Biochemist: The target is a putative quinol monooxygenase from Micrococcales: MEHVDLIAAIDVTPGEVDAVRDLLAQYAEEVRSEAGNLRFEVYAADGEPSRILVVERYEDPAAFEVHLADPRNAAFNAALEDVLDGAGSRLTMLRRLV

The starting minibinder is: SLFGEGEGEGEYEYTDEDIEELVKDIEDPDDAYILAAMLRAHREELKHAPPKLVKAALEKMAKDGNPNSASNSPEFKALRAAR

Structure prediction before any mutation:
Amino acid sequence: MEHVDLIAAIDVTPGEVDAVRDLLAQYAEEVRSEAGNLRFEVYAADGEPSRILVVERYEDPAAFEVHLADPRNAAFNAALEDVLDGAGSRLTMLRRLV
Amino acid sequence: SLFGEGEGEGEYEYTDEDIEELVKDIEDPDDAYILAAMLRAHREELKHAPPKLVKAALEKMAKDGNPNSASNSPEFKALRAAR
Repeated sequence: MEHVDLIAAIDVTPGEVDAVRDLLAQYAEEVRSEAGNLRFEVYAADGEPSRILVVERYEDPAAFEVHLADPRNAAFNAALEDVLDGAGSRLTMLRRLV
Repeated sequence: SLFGEGEGEGEYEYTDEDIEELVKDIEDPDDAYILAAMLRAHREELKHAPPKLVKAALEKMAKDGNPNSASNSPEFKALRAAR
């Protein structure tokens, strides 16, 4: 079984942190309801509260594809880009070492 | 394979190998992975999009857009609307 692990980084304009957190709170509930989502944890970097990191895990590549095809994924990204004036999240794919 | 001698205007069946070929020139490996996953996620909607147009759209999304938001990009929407 090949889990898909990633981090999404969102650099938020300081005046918009509450709006982005609210979007993520709603979206996190939607993502966690996906059968193939195993983790969706939202953090602010300690000492940089406008730098948001989301830790995600999906059961396998097919589960990640279901997530990407979900209309709620497109809707979230559109809302995020609207709040951030065209900016969005940047994804880093992870390989588990231990 | 879509990269053979065929030039028809029918439907395109994008295999996993075809998708890997389409993203091979994207420099950032995370962008390449995400865009390949987006292509696989929307494979049926791309069946009328010629490989040349798919590759051009991917390059623009990787260069000028947000690959993690590819489904909202005008280029990707146009590929999915092709007939």

Structural biologist: Nothing here is measured; all structures and effects on binding are computed predictions.

Biochemist: What does N to Q at position 68 of the binder do?

Structural biologist: Predicted binding is weaker. This loop asparagine hydrogen-bonds to the target's S89 and, through its own backbone, N77. Glutamine loses those bonds and just rests against target R90 and L91. Its extra methylene probably puts the amide out of register.

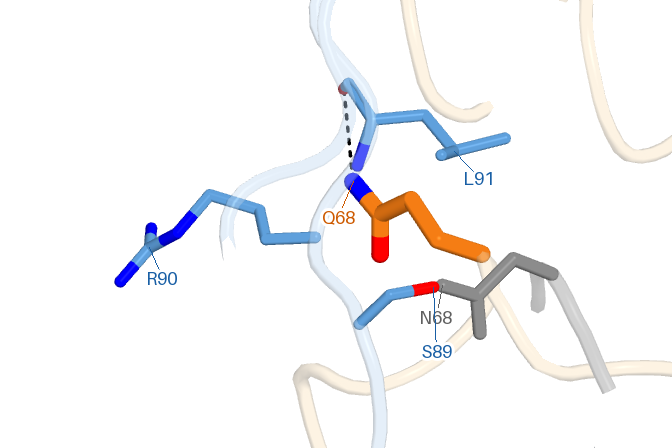
N to Q at binder position 68 near target S89, R90 and L91, with the old side chain gray, the new orange and target residues blue. In every panel, a dashed line is a polar contact in that particular model; only those that persist from model to model count as bonds in the text.

Biochemist: What about I to Y at position 34 with S to K at position 69?

Structural biologist: The pair is superior by the score and enters the parent sequence. On the binder's second helix, tyrosine keeps target L91 but trades F64 and M93 for L68. In the loop, serine's hydrogen bond to target E81 gives way to a salt bridge, and the longer lysine also reaches the G86 backbone. Either swap could account for the gain.

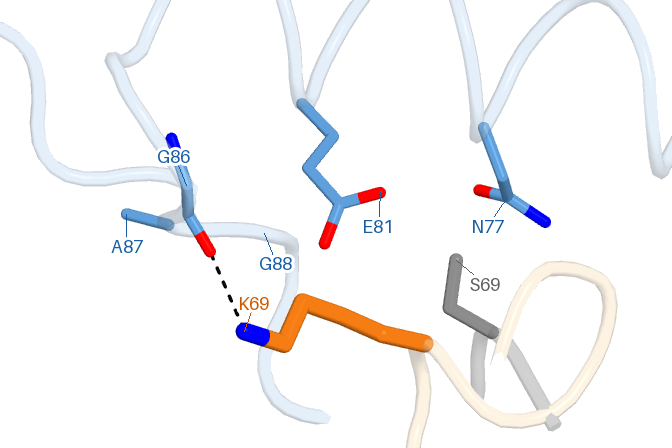
S to K at binder position 69, with target N77, E81, G86 and G88.

Biochemist: And N to Y at position 68?

Structural biologist: That is predicted to be harmful, so asparagine stays. Tyrosine lies against the target's N77 and L91 but gives up the bond to the S89 backbone. A large ring seems a poor substitute for that short polar link.

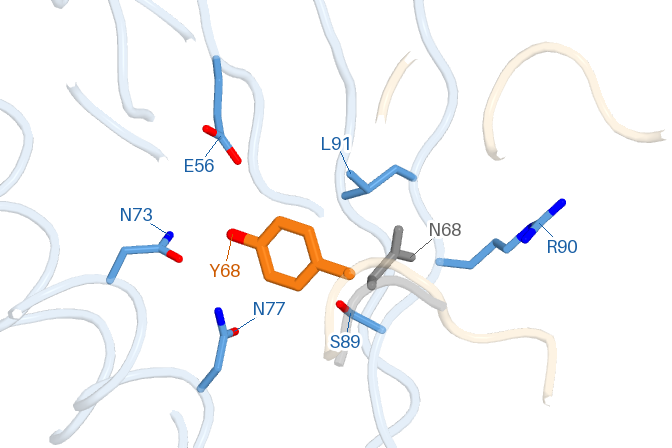
N to Y at binder position 68, with target N77, S89 and L91.

Biochemist: The next round pairs D to S at position 30 with R to I at position 40.

Structural biologist: The predicted effect is strongly negative. In the parent sequence, D30 hydrogen-bonds to the target's M93 backbone and R40 forms a salt bridge with target E65. The swaps may remove two anchors of the helix, but the variant cannot be placed reliably, so its contacts are unknown.

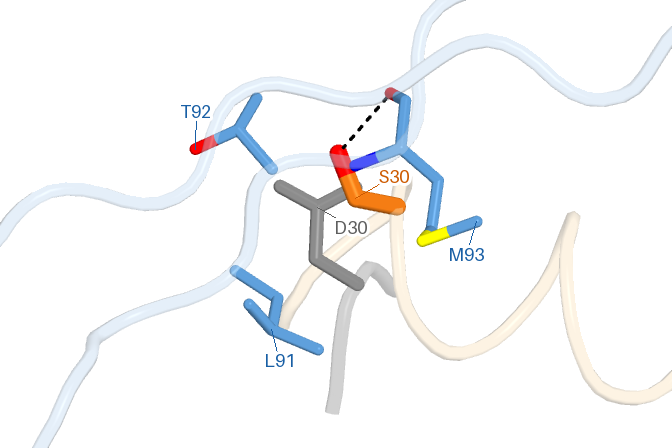
D to S at binder position 30, with target L91, T92 and M93.

Biochemist: How about A to M at position 37 and K to H at position 69?

Structural biologist: That design is inferior by the score. Methionine extends alanine's contact with target F64 to P61 and E65. Histidine, shorter than lysine and mostly neutral, loses target E81 and G86 and only grazes N77 and S89. Binder N68 also loses its bond to the target's S89 backbone, so the loop's losses may outweigh the added packing.

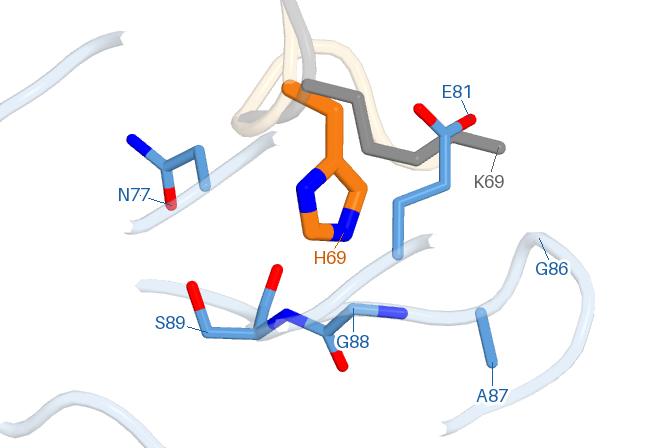
K to H at binder position 69, with target N77, E81, G86 and S89.

Biochemist: R to H at position 40, together with N to I at position 68?

Structural biologist: Predicted binding is much weaker, and no trustworthy arrangement of the complex emerges. Histidine is unlikely to keep arginine's salt bridge to target E65, and isoleucine's side chain cannot hydrogen-bond to target S89, though that is only chemical inference.

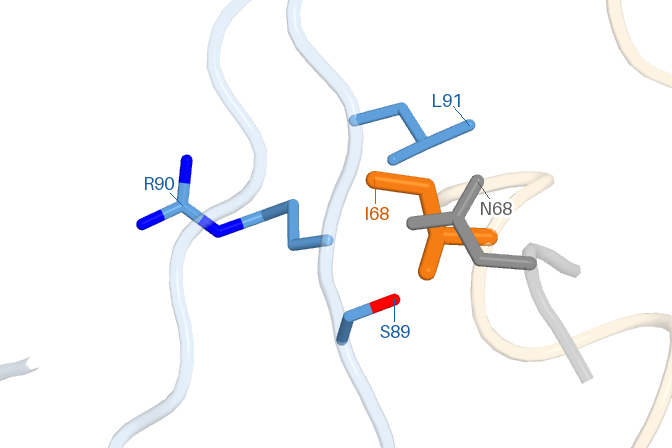
N to I at binder position 68, with target S89, R90 and L91.

Biochemist: What happens with H to W at position 42 and N to K at position 72?

Structural biologist: They are predicted to be very harmful. Tryptophan bonds to the backbone of target L68, a residue histidine only brushes. Lysine, however, leaves asparagine's place at target A74 and A78 for G86 and A87, and binder N68 stops packing against target S89 and L91. The binder's loop may be pulled out of position.

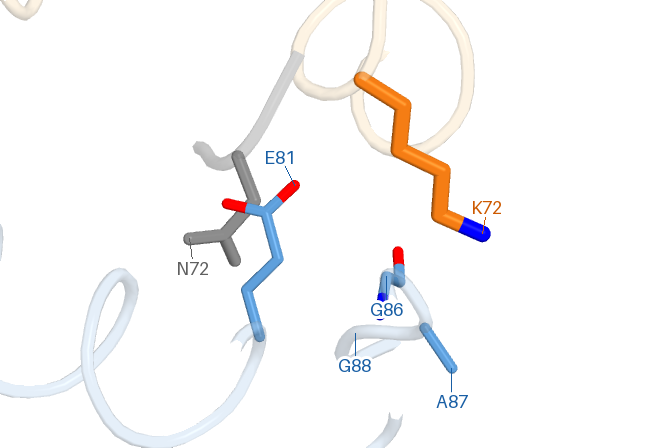
N to K at binder position 72, with the old binder laid onto the new pose near target E81, G86 and A87.

Biochemist: And Y to W at position 34?

Structural biologist: The predicted effect is negative. Tyrosine spans the target's L68 and L91, whereas tryptophan meets only L91. The larger ring presumably fits less well between the two leucines.

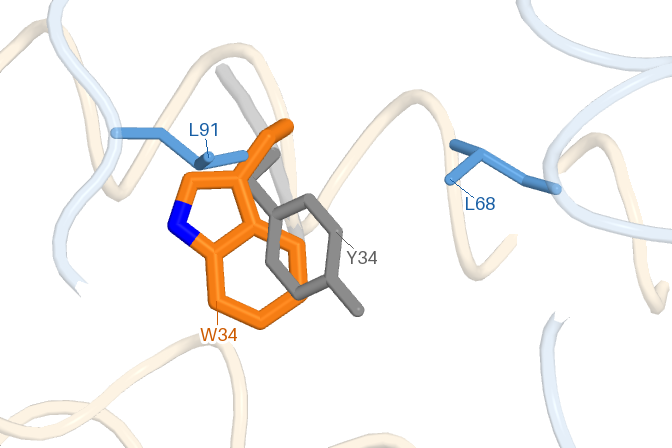
Y to W at binder position 34, with target L68 and L91.

Biochemist: What about S to I at position 71?

Structural biologist: Predicted binding is stronger, and this becomes the parent sequence. Both loop residues touch target A74, whose methyl group may suit a nonpolar partner. Serine's hydrogen bond to target N77 goes, but binder N68 picks one up there, and binder N66 bonds to the target's S89 backbone. Some packing is lost elsewhere, yet the loop may settle better overall.

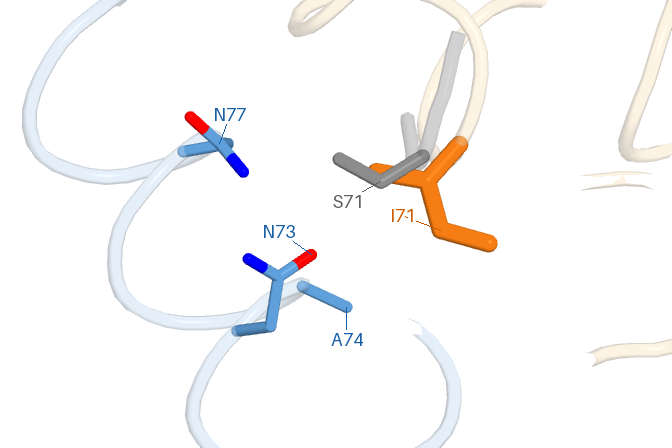
S to I at binder position 71, with target N73, A74 and N77.

Biochemist: This round has A to L at position 37 and N to A at position 66.

Structural biologist: It is far inferior by the score, with no dependable placement on the target. Leucine might crowd target F64, where alanine sits, while trimming the loop asparagine removes the amide that bonds to the target's S89 backbone. The two possibilities cannot be separated.

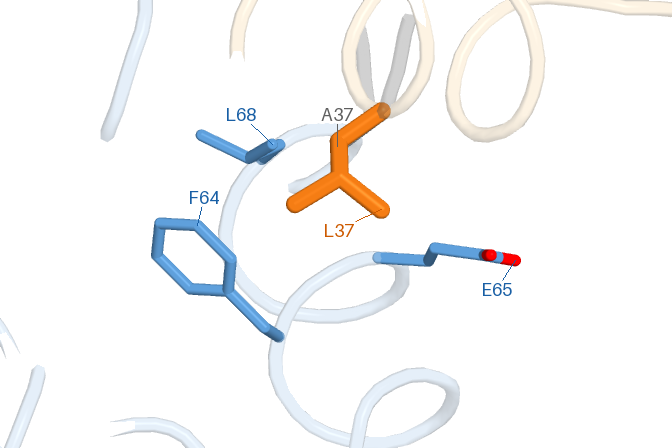
A to L at binder position 37, with target F64, E65 and L68.

Biochemist: How do K to E at position 69 and N to Q at position 72 fare?

Structural biologist: Predicted binding is much weaker. Glutamate finds hydrogen bonds to target S89 but loses lysine's links to E81 and G86, and it may be repelled by the acidic E81. Glutamine touches target N77 instead of bonding to the A74 backbone. Binder N66 and N68 also lose hydrogen bonds, suggesting a wider disturbance.

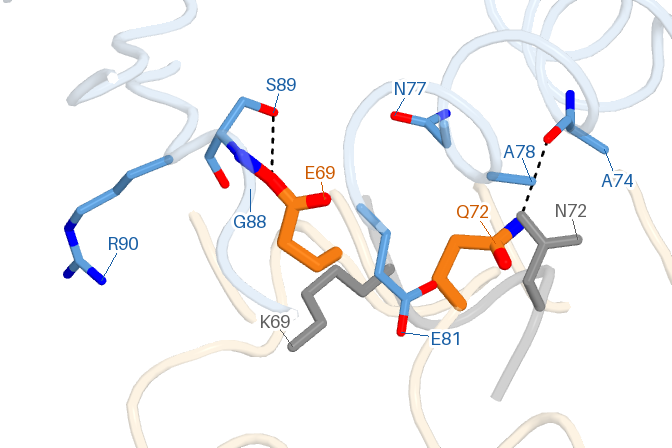
K to E at binder position 69 and N to Q at position 72, with target A74, N77, E81 and S89.

Biochemist: And Y to F at position 34 with P to N at position 67?

Structural biologist: The pair is predicted to be helpful and joins the parent sequence. Phenylalanine keeps target L68 and L91, though not F64. Where proline only rests on target L91, asparagine also bonds to its backbone and touches R90. That target arginine gains salt bridges with binder D28 and D31 and a bond to the binder's G65 backbone. This network plausibly outweighs lost bonds to the target's S89 backbone, but neither swap can take sole credit.

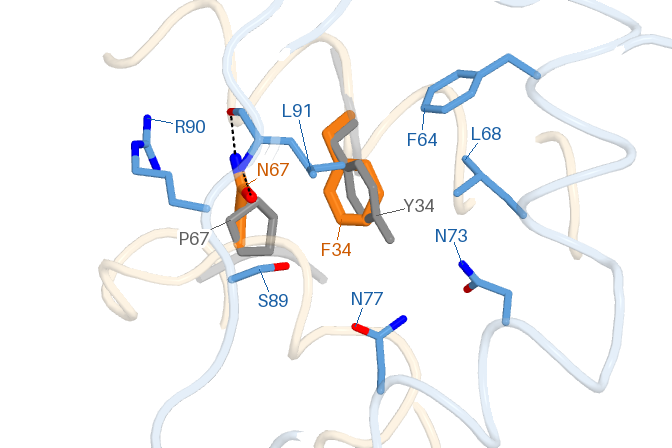
Y to F at binder position 34 and P to N at position 67, with target F64, L68, R90 and L91.

Biochemist: What comes of D to T at position 30 and G to W at position 65?

Structural biologist: A strongly negative predicted effect. Threonine touches target M93 without aspartate's bond to its backbone. Tryptophan makes no lasting contact, and target R90 loses its links to binder positions 65 and 28. Glycine may allow a loop shape that a bulky residue cannot adopt.

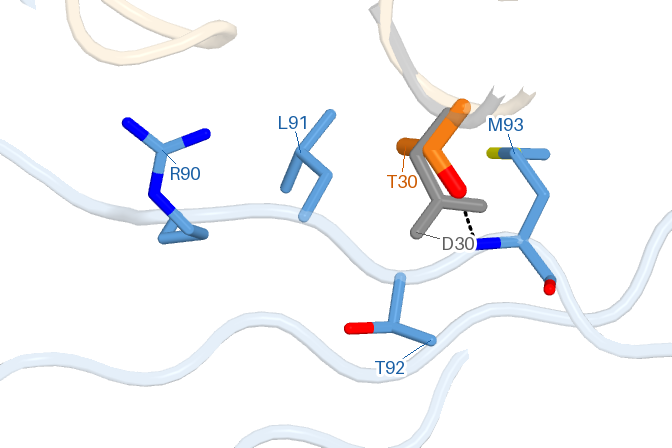
D to T at binder position 30, with target R90, T92 and M93.

Biochemist: H to P at position 42, with I to N at position 71?

Structural biologist: The variant is far inferior by the score, and its position on the target is uncertain. In the parent sequence, H42 now bonds to the target's L68 backbone. Proline cannot donate that bond and tends to disrupt helices, while asparagine would replace a nonpolar contact with target A74. Either could matter.

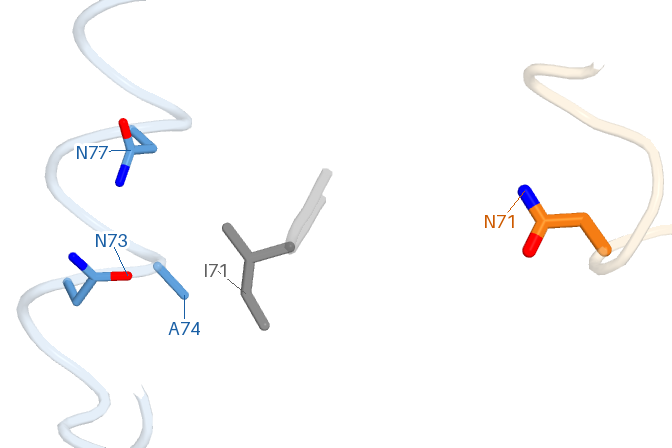
I to N at binder position 71, with the variant laid onto the earlier design's pose near target N73, A74 and N77.

Biochemist: What about Y to K at position 33 and A to M at position 37?

Structural biologist: They are predicted to be very harmful. Tyrosine covers the target's hydrophobic F64 and M93, whereas lysine finds no stable partner, and binder D30 loses its bond to target M93. Methionine does reach target P61 and F64. Losing the ring is a plausible cause, although both pairs containing this methionine fare poorly.

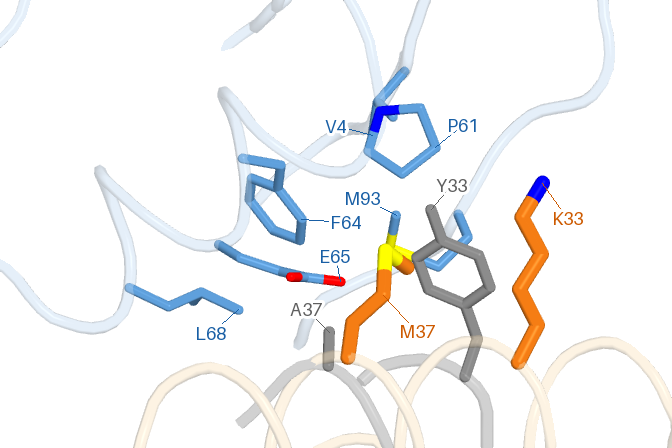
Y to K at binder position 33 and A to M at position 37, with target P61, F64 and M93.

Biochemist: And N to S at position 67 with I to V at position 71?

Structural biologist: Predicted binding is far weaker. Valine still touches target A74, but serine loses asparagine's hold on R90 and L91, and binder N68 loses bonds to target N77 and S89. Serine may be too short to secure the loop, though a contribution from valine cannot be excluded.

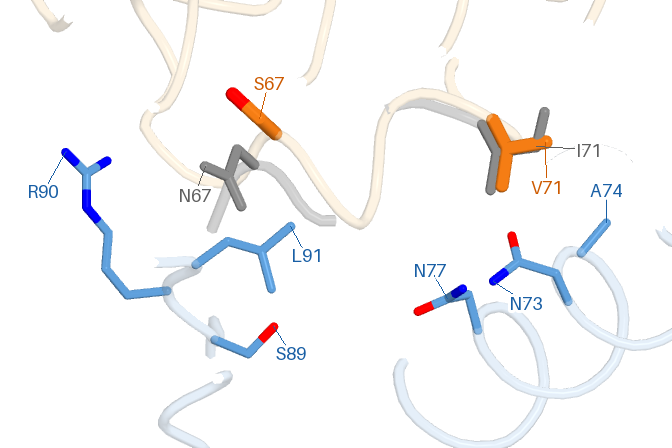
N to S at binder position 67 and I to V at position 71, with target A74, N77, R90 and L91.

Biochemist: What does M to Y at position 38 do?

Structural biologist: Its predicted effect is strongly negative. Both helix residues only skim target L68, so the local contacts do not explain it. Binder D28 and D31 lose their salt bridges to target R90, which may point to an indirect shift.

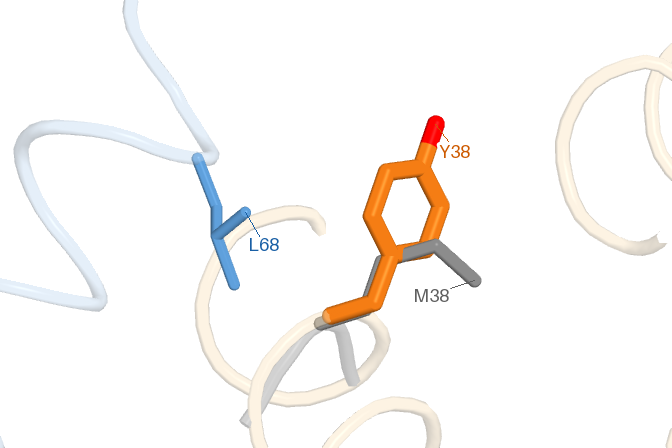
M to Y at binder position 38, with target L68.

Biochemist: Which design is best overall?

Structural biologist: The one carrying F34, N67, K69 and I71. It is far superior to the start by the score, with a confidently predicted interface: SLFGEGEGEGEYEYTDEDIEELVKDIEDPDDAYFLAAMLRAHREELKHAPPKLVKAALEKMAKDGNNNKAINSPEFKALRAAR

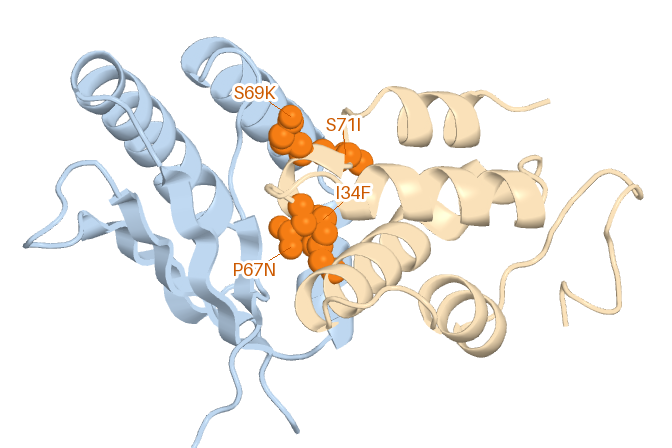
The whole final complex, with the target pale blue, the binder pale orange and side chains that differ from the start as orange spheres.

Biochemist: So what does this target want from a binder?

Structural biologist: The predictions favor a helix covering the target's hydrophobic F64, L68, L91 and M93, with single aromatic rings at binder positions 33 and 34 and alanine at 37. Charged residues flank that patch: binder D28 and D31 meet target R90, binder D30 bonds to the target's M93 backbone, and binder R40 pairs with target E65.

In the binder's loop, they favor glycine at 65 and asparagines at 66 to 68 along target G88 to L91. Lysine suits position 69, near target E81 and G86, although its salt bridge is not evident in the final model. Binder I71 and N72 give target A74 a nonpolar neighbor and a hydrogen bond.

They disfavor lengthening or enlarging binder N68, tryptophan at 34 and tyrosine at 38, each seen as a single swap. With less certainty, since the evidence comes from pairs, they also argue against removing the binder's charges at 30, 40 and 69, losing the ring at 33, or replacing the loop's glycine and other asparagines.